The target is cell division protein ZapA from Nitrospinota.

Target sequence: MAKIQIYGKTYNIKSSSGLIETEEVANYVDLKMRELSELGSKTPTLDLAILAALNIAQELMELQKQIDAQNQDREDKIGKLLLELDNELQIIDN

Starting nanobody, numbered sequentially: DVQLVESGGGLVQPGGSLRLSCAASESISRSSPLAWYRQGPGEQRELVAVILGNVITIYADSVKGRFTISRDNAKNMVYLLMSNLRPEDTAVYYCNRGRNAPWGQGTQVTVSS

Predicted complex (target, then binder):
């Protein structure tokens, strides 16, 4: 169990060791909520949480798109290198 | 510190339109919120519009349907398109990342009847 705090509330969360500690995840959410609250509008905490979730989801989906594009670019480069190598081997045999 | 510089204000007739610009001195995270505020004569600075990332926008009730916030991260720019302007929109307009960040000089918008 990890004891975490998000926007002034404490939670006990089942967690296991992984690449990212649960406390780090909680701190990220807390930061997002506080960043939004500092814009200065009085916004109910539920609405701040929803906006933070939307902001995080958008960030995640953009990152996923960037990773997919990088993977596609890497596959294209590998394909070009393999074709170039194949062409060079044919030249040497000839 | 990121510096934010507002421009594009001016004198306009009621019902008119203006586009305000906000130039950032350096790149700001694509996901970080950016906002427009305004301060009328003798009033406190109020939040007008917020943009989160590229898509999520939030507006004060007084400007919904008339104002549009947008951003161009490649140019480090934030915009506020104001349409159907009213005398009560007269104010100095500011862009910022939050109330605790340094404020620019703002840009004056005057809607004269």
């Amino acid at each position: 169990m990890a004891k975490i705090q998000i926007y002034g509330k404490t939670y006990n969360i089942k967690s296991s060791s992984g690449l990212i500690e649960t406390e780090e995840v909680a701190n990220y959410v807390d930061l997002k909520m506080r960043e939004l609250s500092e814009l200065g509008s009085k916004t109910p905490t539920l609405d701040l949480a929803i906006l933070a979730a939307l902001n995080i989801a958008q960030e995640l989906m953009e990152l996923q798109k960037q990773i997919d594009a990088q993977n596609q670019d890497r596959e294209d480069k590998i394909g070009k290198l393999l074709l170039e190598l194949d062409n060079e081997l044919q030249i040497i045999d000839n | 510190d990121v510096q934010l510089v507002e421009s594009g204000g001016g004198l306009v007739q009621p019902g008119g339109s203006l586009r305000l610009s906000c130039a950032a001195s350096e790149s700001i995270s694509r996901s970080s919120p950016l906002a427009w505020y305004r301060q009328g004569p003798g009033e406190q600075r109020e939040l007008v519009a917020v943009i989160l990332g590229n898509v999520i926008t939030i507006y004060a009730d007084s400007v919904k349907g008339r104002f549009t916030i947008s951003r161009d991260n490649a140019k480090n720019m934030v915009y506020l398109l104001m349409s159907n302007l009213r005398p009560e929109d007269t104010a100095v307009y500011y862009c910022n990342r939050g109330r605790n960040a340094p404020w620019g000089q703002g840009t004056q918008v005057t809607v004269s009847s």

All structures and binding outcomes described here are computed predictions, and none has been measured in an experiment.

## Candidate 1: P33I and I56R

Combining P33I in the binder's CDR1 with I56R in CDR2 lowers predicted affinity. In the starting design, our first parent sequence, P33 rests against target E35 and L39, and I56 against target L54. The candidate cannot be placed reliably on ZapA. Losing proline's rigidity or putting a charge beside a leucine could each be responsible, and neither substitution is kept.

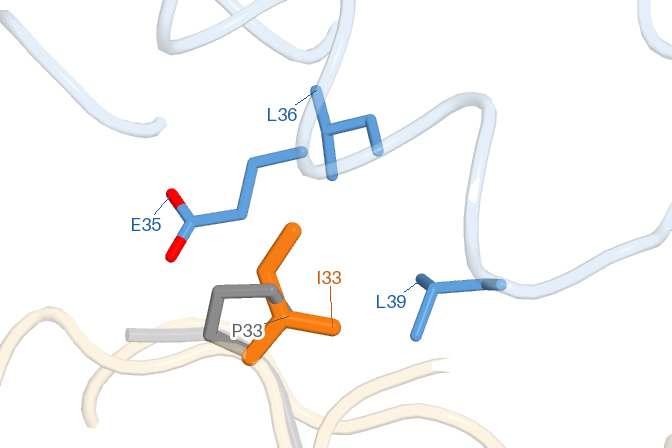
P33I, overlaid on the parent's pose near target E35, L36 and L39, with the old side chain gray, the new one orange and target residues blue. In every panel, a dashed line is a polar contact in that particular model; the description keeps to bonds found in a majority of the models.

## Candidate 2: R97Y and N100Y

The CDR3 pair R97Y and N100Y is computed to be unfavorable. In the parent sequence, R97 only grazes target L39, and N100 only grazes target E38. Two aromatic rings offer more surface for packing, but no dependable complex emerges, and such light original contacts do not explain the loss.

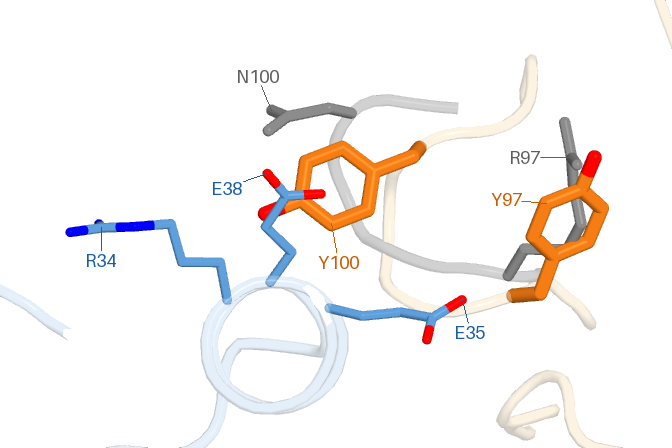
R97Y and N100Y, overlaid on the parent's pose near target R34, E35 and E38.

## Candidate 3: L52W and I58R

With L52W and I58R in CDR2, the modelled interaction gets weaker. Binder L52 originally lies against target L36 and makes a backbone hydrogen bond to target Q58, while binder I58 meets target L51. The new arrangement is uncertain. These target leucines may accommodate a bulky tryptophan or a charged arginine poorly, but the two effects cannot be separated.

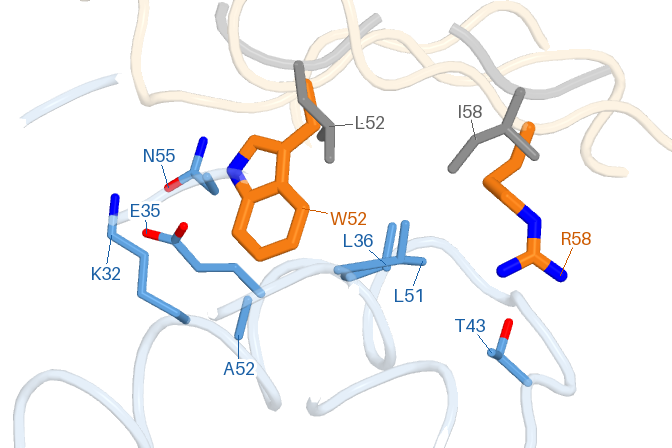
L52W and I58R, with target residues including L36, L51 and N55.

## Candidate 4: G98F

Predicted affinity falls with G98F alone. This CDR3 glycine sits at the edge of contact with target E38 and L39, and the phenylalanine version finds no convincing placement. The ring may need more room than the position offers, or it may disturb the shape of the loop.

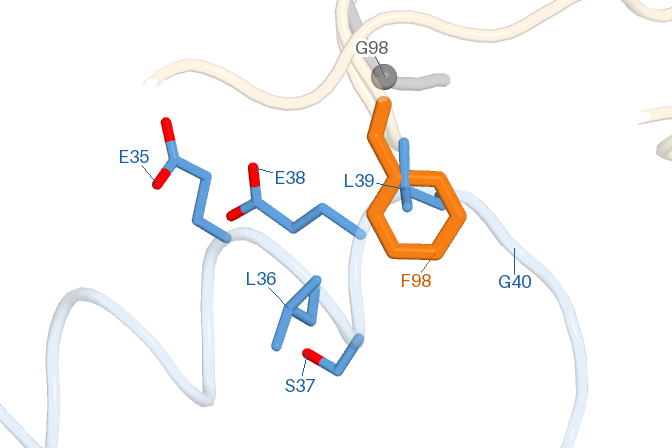
G98F, overlaid on the parent's pose beside target residues E35 through G40.

## Candidate 5: I56F

I56F in CDR2 leaves predicted affinity about the same. Phenylalanine retains isoleucine's contact with target L54 and also reaches target Q58. Elsewhere, binder P33 picks up target L36 and binder V55 picks up Q58, while binder L47 loses target L39. The position evidently has room for a ring, but added contacts need not add strength. The parent sequence stays as it is.

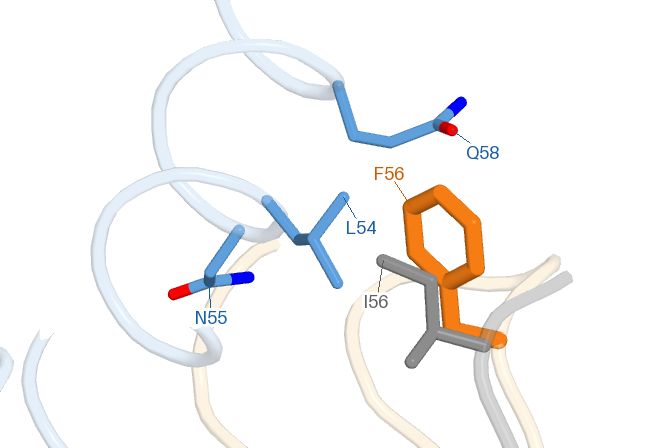
I56F beside target L54, N55 and Q58.

## Candidate 6: G53L and I56V

Two CDR2 substitutions, G53L and I56V, bring a predicted loss. Binder G53 had been brushing target N55 and Q58, with I56 against target L54, and the new contacts cannot be assigned with confidence. Leucine might crowd the loop against the target helix, or the shorter valine might cover L54 less well.

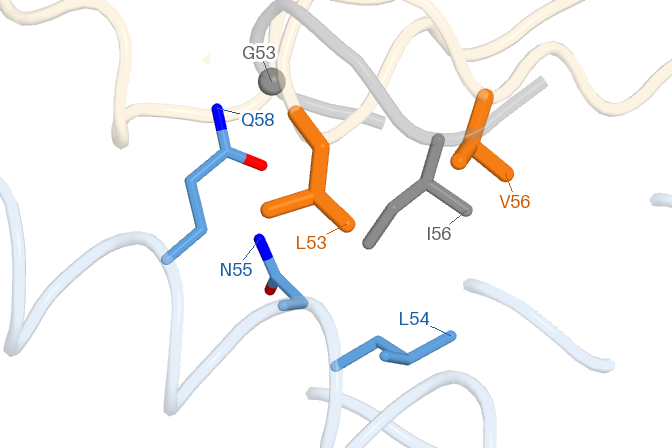
G53L and I56V beside target L54, N55 and Q58.

## Candidate 7: N54G

N54G in CDR2 is computed to be roughly neutral. The asparagine makes only glancing contact with target Q58 and E62, and glycine makes no consistent contact at all. Binder L47 also loses its packing with target L39. The asparagine side chain appears to contribute little, and the starting design remains the parent sequence.

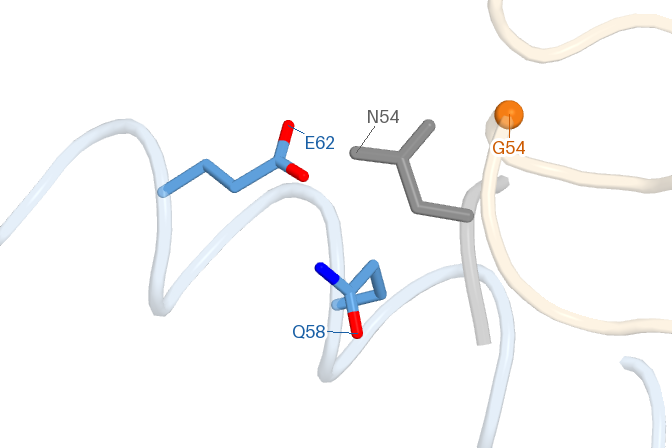
N54G near target Q58 and E62.

## Candidate 8: N54Q and G98S

Predicted affinity rises with N54Q in CDR2 and G98S in CDR3. Where binder N54 only skimmed the surface, Q54 makes a backbone hydrogen bond to target Q58. Binder S98 remains peripheral, lightly touching target E38 where glycine had brushed both E38 and L39.

Because the new bond uses the backbone, the benefit may come from how the loop sits, although neither substitution can be credited alone. Both enter the parent sequence.

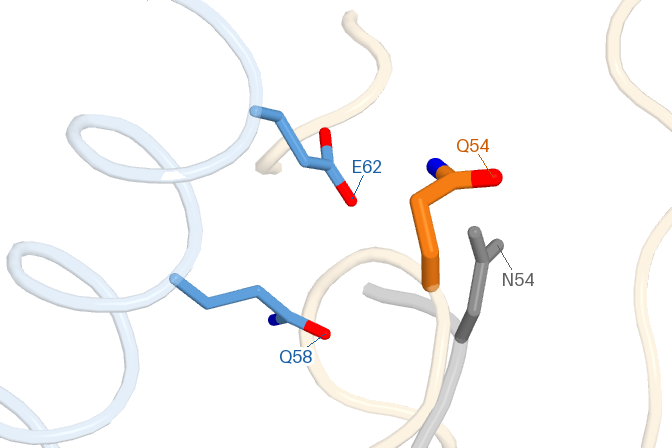
N54Q near target Q58 and E62.

## Candidate 9: R30K and V55I

The modelled interaction is essentially unchanged by R30K in CDR1 with V55I in CDR2. Binder R30 forms a salt bridge with target E62, whereas K30 merely grazes target Q66. Binder I55 preserves valine's backbone hydrogen bond to target Q58 and adds packing against it. That packing might offset the lost bridge, or a positive charge at position 30 might be sufficient. Neither substitution is carried forward.

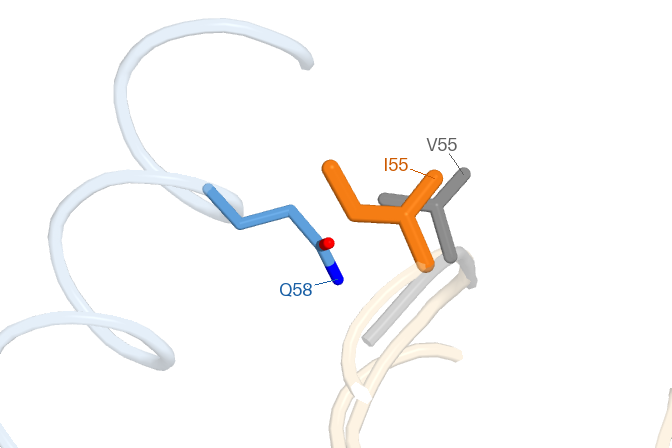
V55I beside target Q58.

## Candidate 10: L52V and S98R

Predicted affinity holds steady with L52V in CDR2 and S98R in CDR3. In the current parent sequence, L52 contacts target L36, L51 and N55 and makes a backbone hydrogen bond to Q58. Valine keeps only L36 and N55. Meanwhile, binder R98 settles against target E38, which serine hardly reached, and binder P33 gains target L36. These changes plausibly cancel out, and the pair is not adopted.

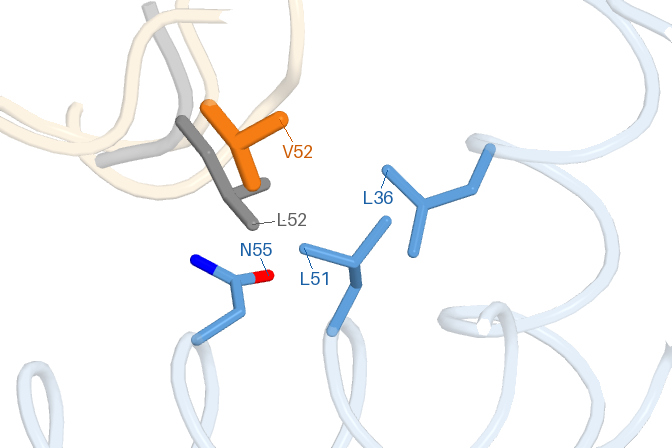
L52V among target L36, L51 and N55.

## Candidate 11: R30Y and L52S

R30Y in CDR1 and L52S in CDR2 produce a large predicted loss. Tyrosine cannot reproduce arginine's salt bridge to target E62, and a small, polar serine is a poor replacement for leucine against target L36 and L51. No reliable binding geometry is found, so either explanation remains an inference.

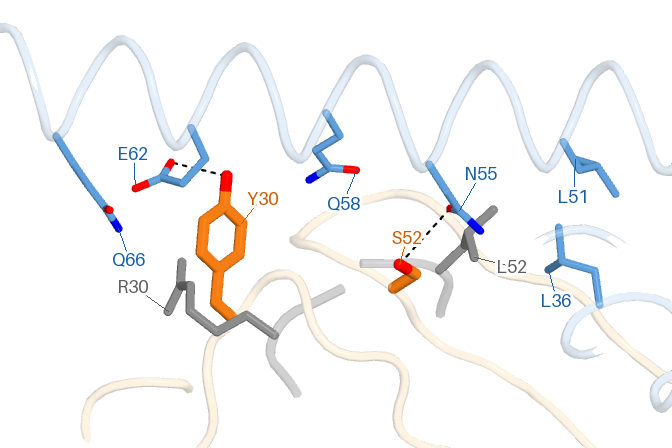
R30Y and L52S, with target residues including L36, L51 and E62.

## Candidate 12: R30N and L52Y

When the same positions receive R30N and L52Y, predicted affinity decreases sharply. The charge facing target E62 is again removed, and the leucine lying against target L36, L51 and N55 becomes a larger aromatic residue. With no trustworthy model of the complex, this pair alone cannot tell us whether one substitution or both cause the loss.

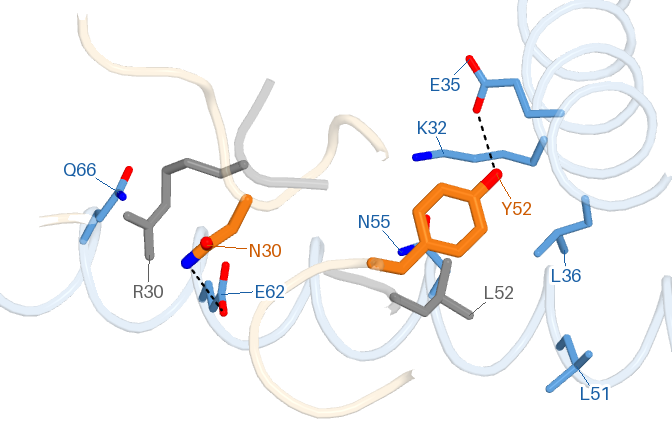
R30N and L52Y, with target residues including K32, L36 and E62.

## Candidate 13: S32H and L52Y

Pairing S32H in CDR1 with L52Y is computed to be favorable. Binder Y52 keeps leucine's packing with target L36, L51 and N55, extends it to A52, and hydrogen bonds to the backbone of target K32. Binder H32 lies against target E35, which serine scarcely touched. Binder S31 also gains a hydrogen bond to target E59, and binder A35 meets target L39. The backbone bond from position 52 to target Q58 is lost, as is binder I58's contact with target L51.

Tyrosine seems suited to this site, with a ring for the nonpolar side chains and a hydroxyl for the backbone, though H32 may share the credit. The previous candidate's loss now looks more likely to involve R30N. S32H and L52Y both join the parent sequence.

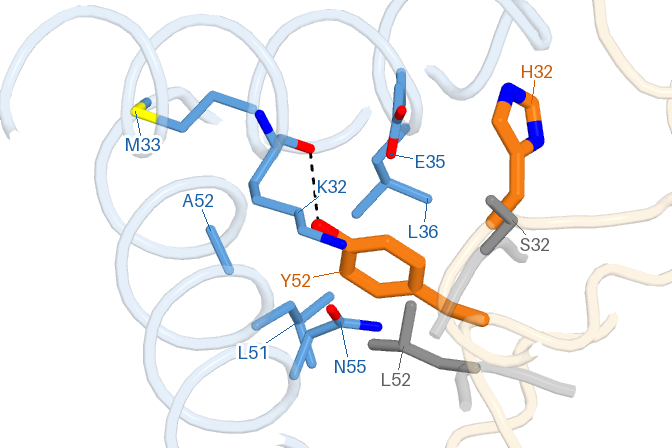
S32H and L52Y, with target residues including K32, E35, L36 and A52.

## Candidate 14: R30I and S31T

The modelled interaction gets much weaker with the CDR1 substitutions R30I and S31T. In the parent sequence, R30 pairs with target E62, while S31 hydrogen bonds to target K32 and E59 and, through its backbone, to N55. The candidate's own contacts are unresolved. Threonine retains a hydroxyl whereas isoleucine removes a charge, making R30I the more likely cause on chemical grounds.

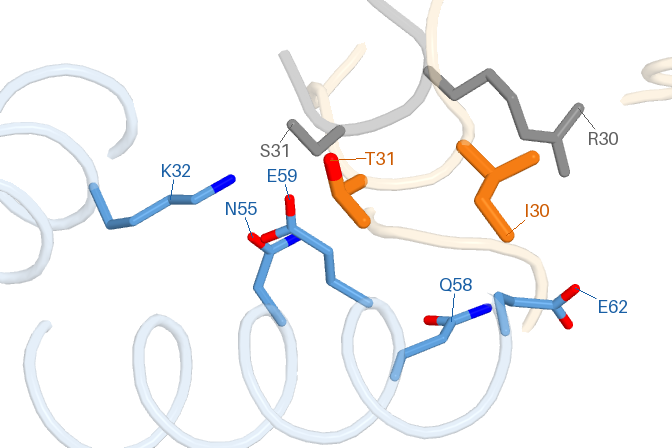
R30I and S31T, with target residues including K32, E59 and E62.

## Candidate 15: S31G and Y52S

Predicted affinity falls steeply with S31G in CDR1 and Y52S in CDR2. Glycine lacks the hydroxyl that S31 offers to target K32 and E59. Serine at binder position 52 is probably too short to cover target L36, L51 and A52 or reach the K32 backbone as tyrosine does. The complex is poorly defined, and either loss could matter.

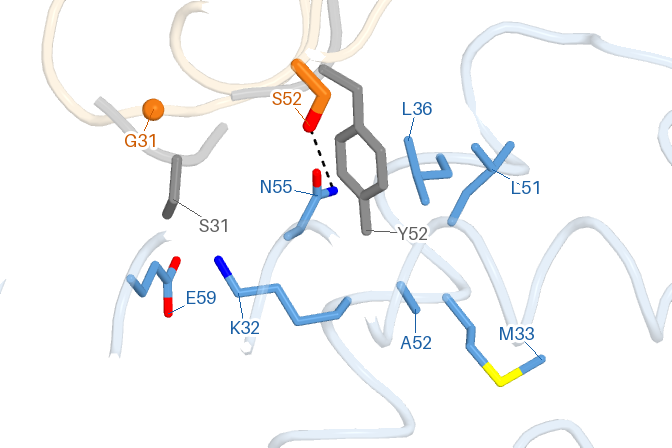
S31G and Y52S, with target residues including K32, L36, L51 and E59.

## Candidate 16: S31T

On its own, S31T gives a predicted gain and is kept. Threonine preserves the hydrogen bond to target K32, the backbone bond to N55 and the packing against E59. It gives up serine's hydrogen bond to E59 but adds packing against K32, plausibly through its extra methyl group. Binder R30 now forms a salt bridge with target E59, and binder V55 rests against target Q58.

This candidate differs from candidate 14 only at position 30, which ties that large predicted loss to R30I.

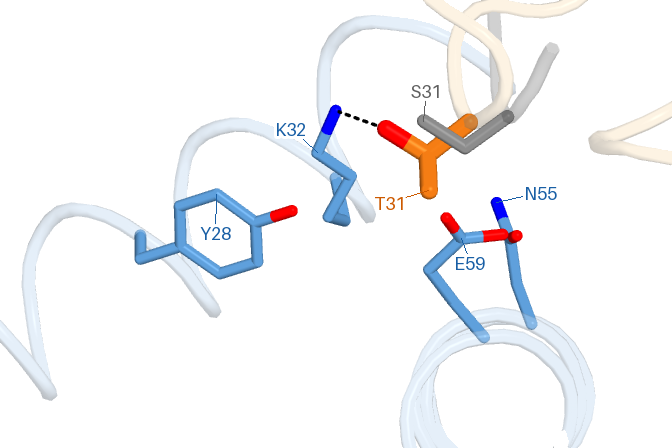
S31T among target Y28, K32, N55 and E59.

## The resulting design

Candidate 16 is the best design overall, carrying S31T, S32H, L52Y, N54Q and G98S. Its predicted binding is far stronger than that of the starting nanobody, and its interface is modelled with moderate confidence.

Final sequence: DVQLVESGGGLVQPGGSLRLSCAASESISRTHPLAWYRQGPGEQRELVAVIYGQVITIYADSVKGRFTISRDNAKNMVYLLMSNLRPEDTAVYYCNRSRNAPWGQGTQVTVSS

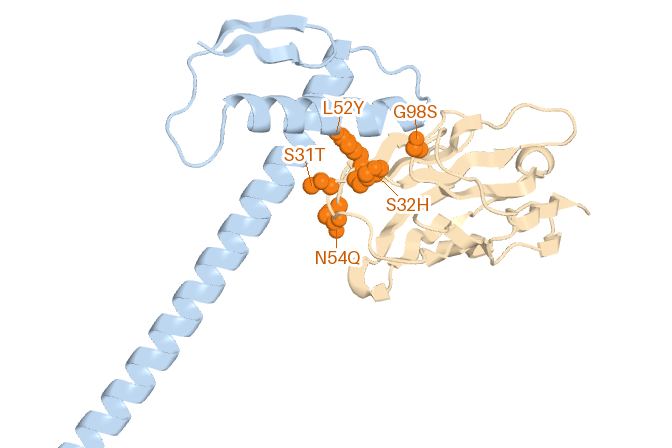
The final complex, with ZapA pale blue, the binder pale orange and side chains that differ from the start as orange spheres.

## What ZapA wants from a binder

In CDR1, the predictions favor a positive residue at position 30, near target E59 and E62, and a small hydroxyl-bearing residue at 31, with threonine preferred over serine beside target K32. In CDR2 they favor tyrosine at 52, covering target L36, L51 and A52, when accompanied by binder H32 against target E35. A sizeable nonpolar residue at 56, either isoleucine or phenylalanine, suits target L54. Binder Q54 and S98 are favored as a pair, although neither is a main contact in the final model.

The modelled interface also surrounds target L39 with the nonpolar binder residues P33, A35 and V50. Binder Y37 and R99 hydrogen bond to the target backbone at L39 and E38, respectively, though no candidate tests replacing them.

The predictions argue against removing the charge at binder position 30 or placing phenylalanine at 98, where arginine is nevertheless tolerated alongside L52V. More tentatively, because the evidence comes only from paired substitutions, they disfavor serine at 52 and arginine at 56 or 58, where the binder faces the target's leucines.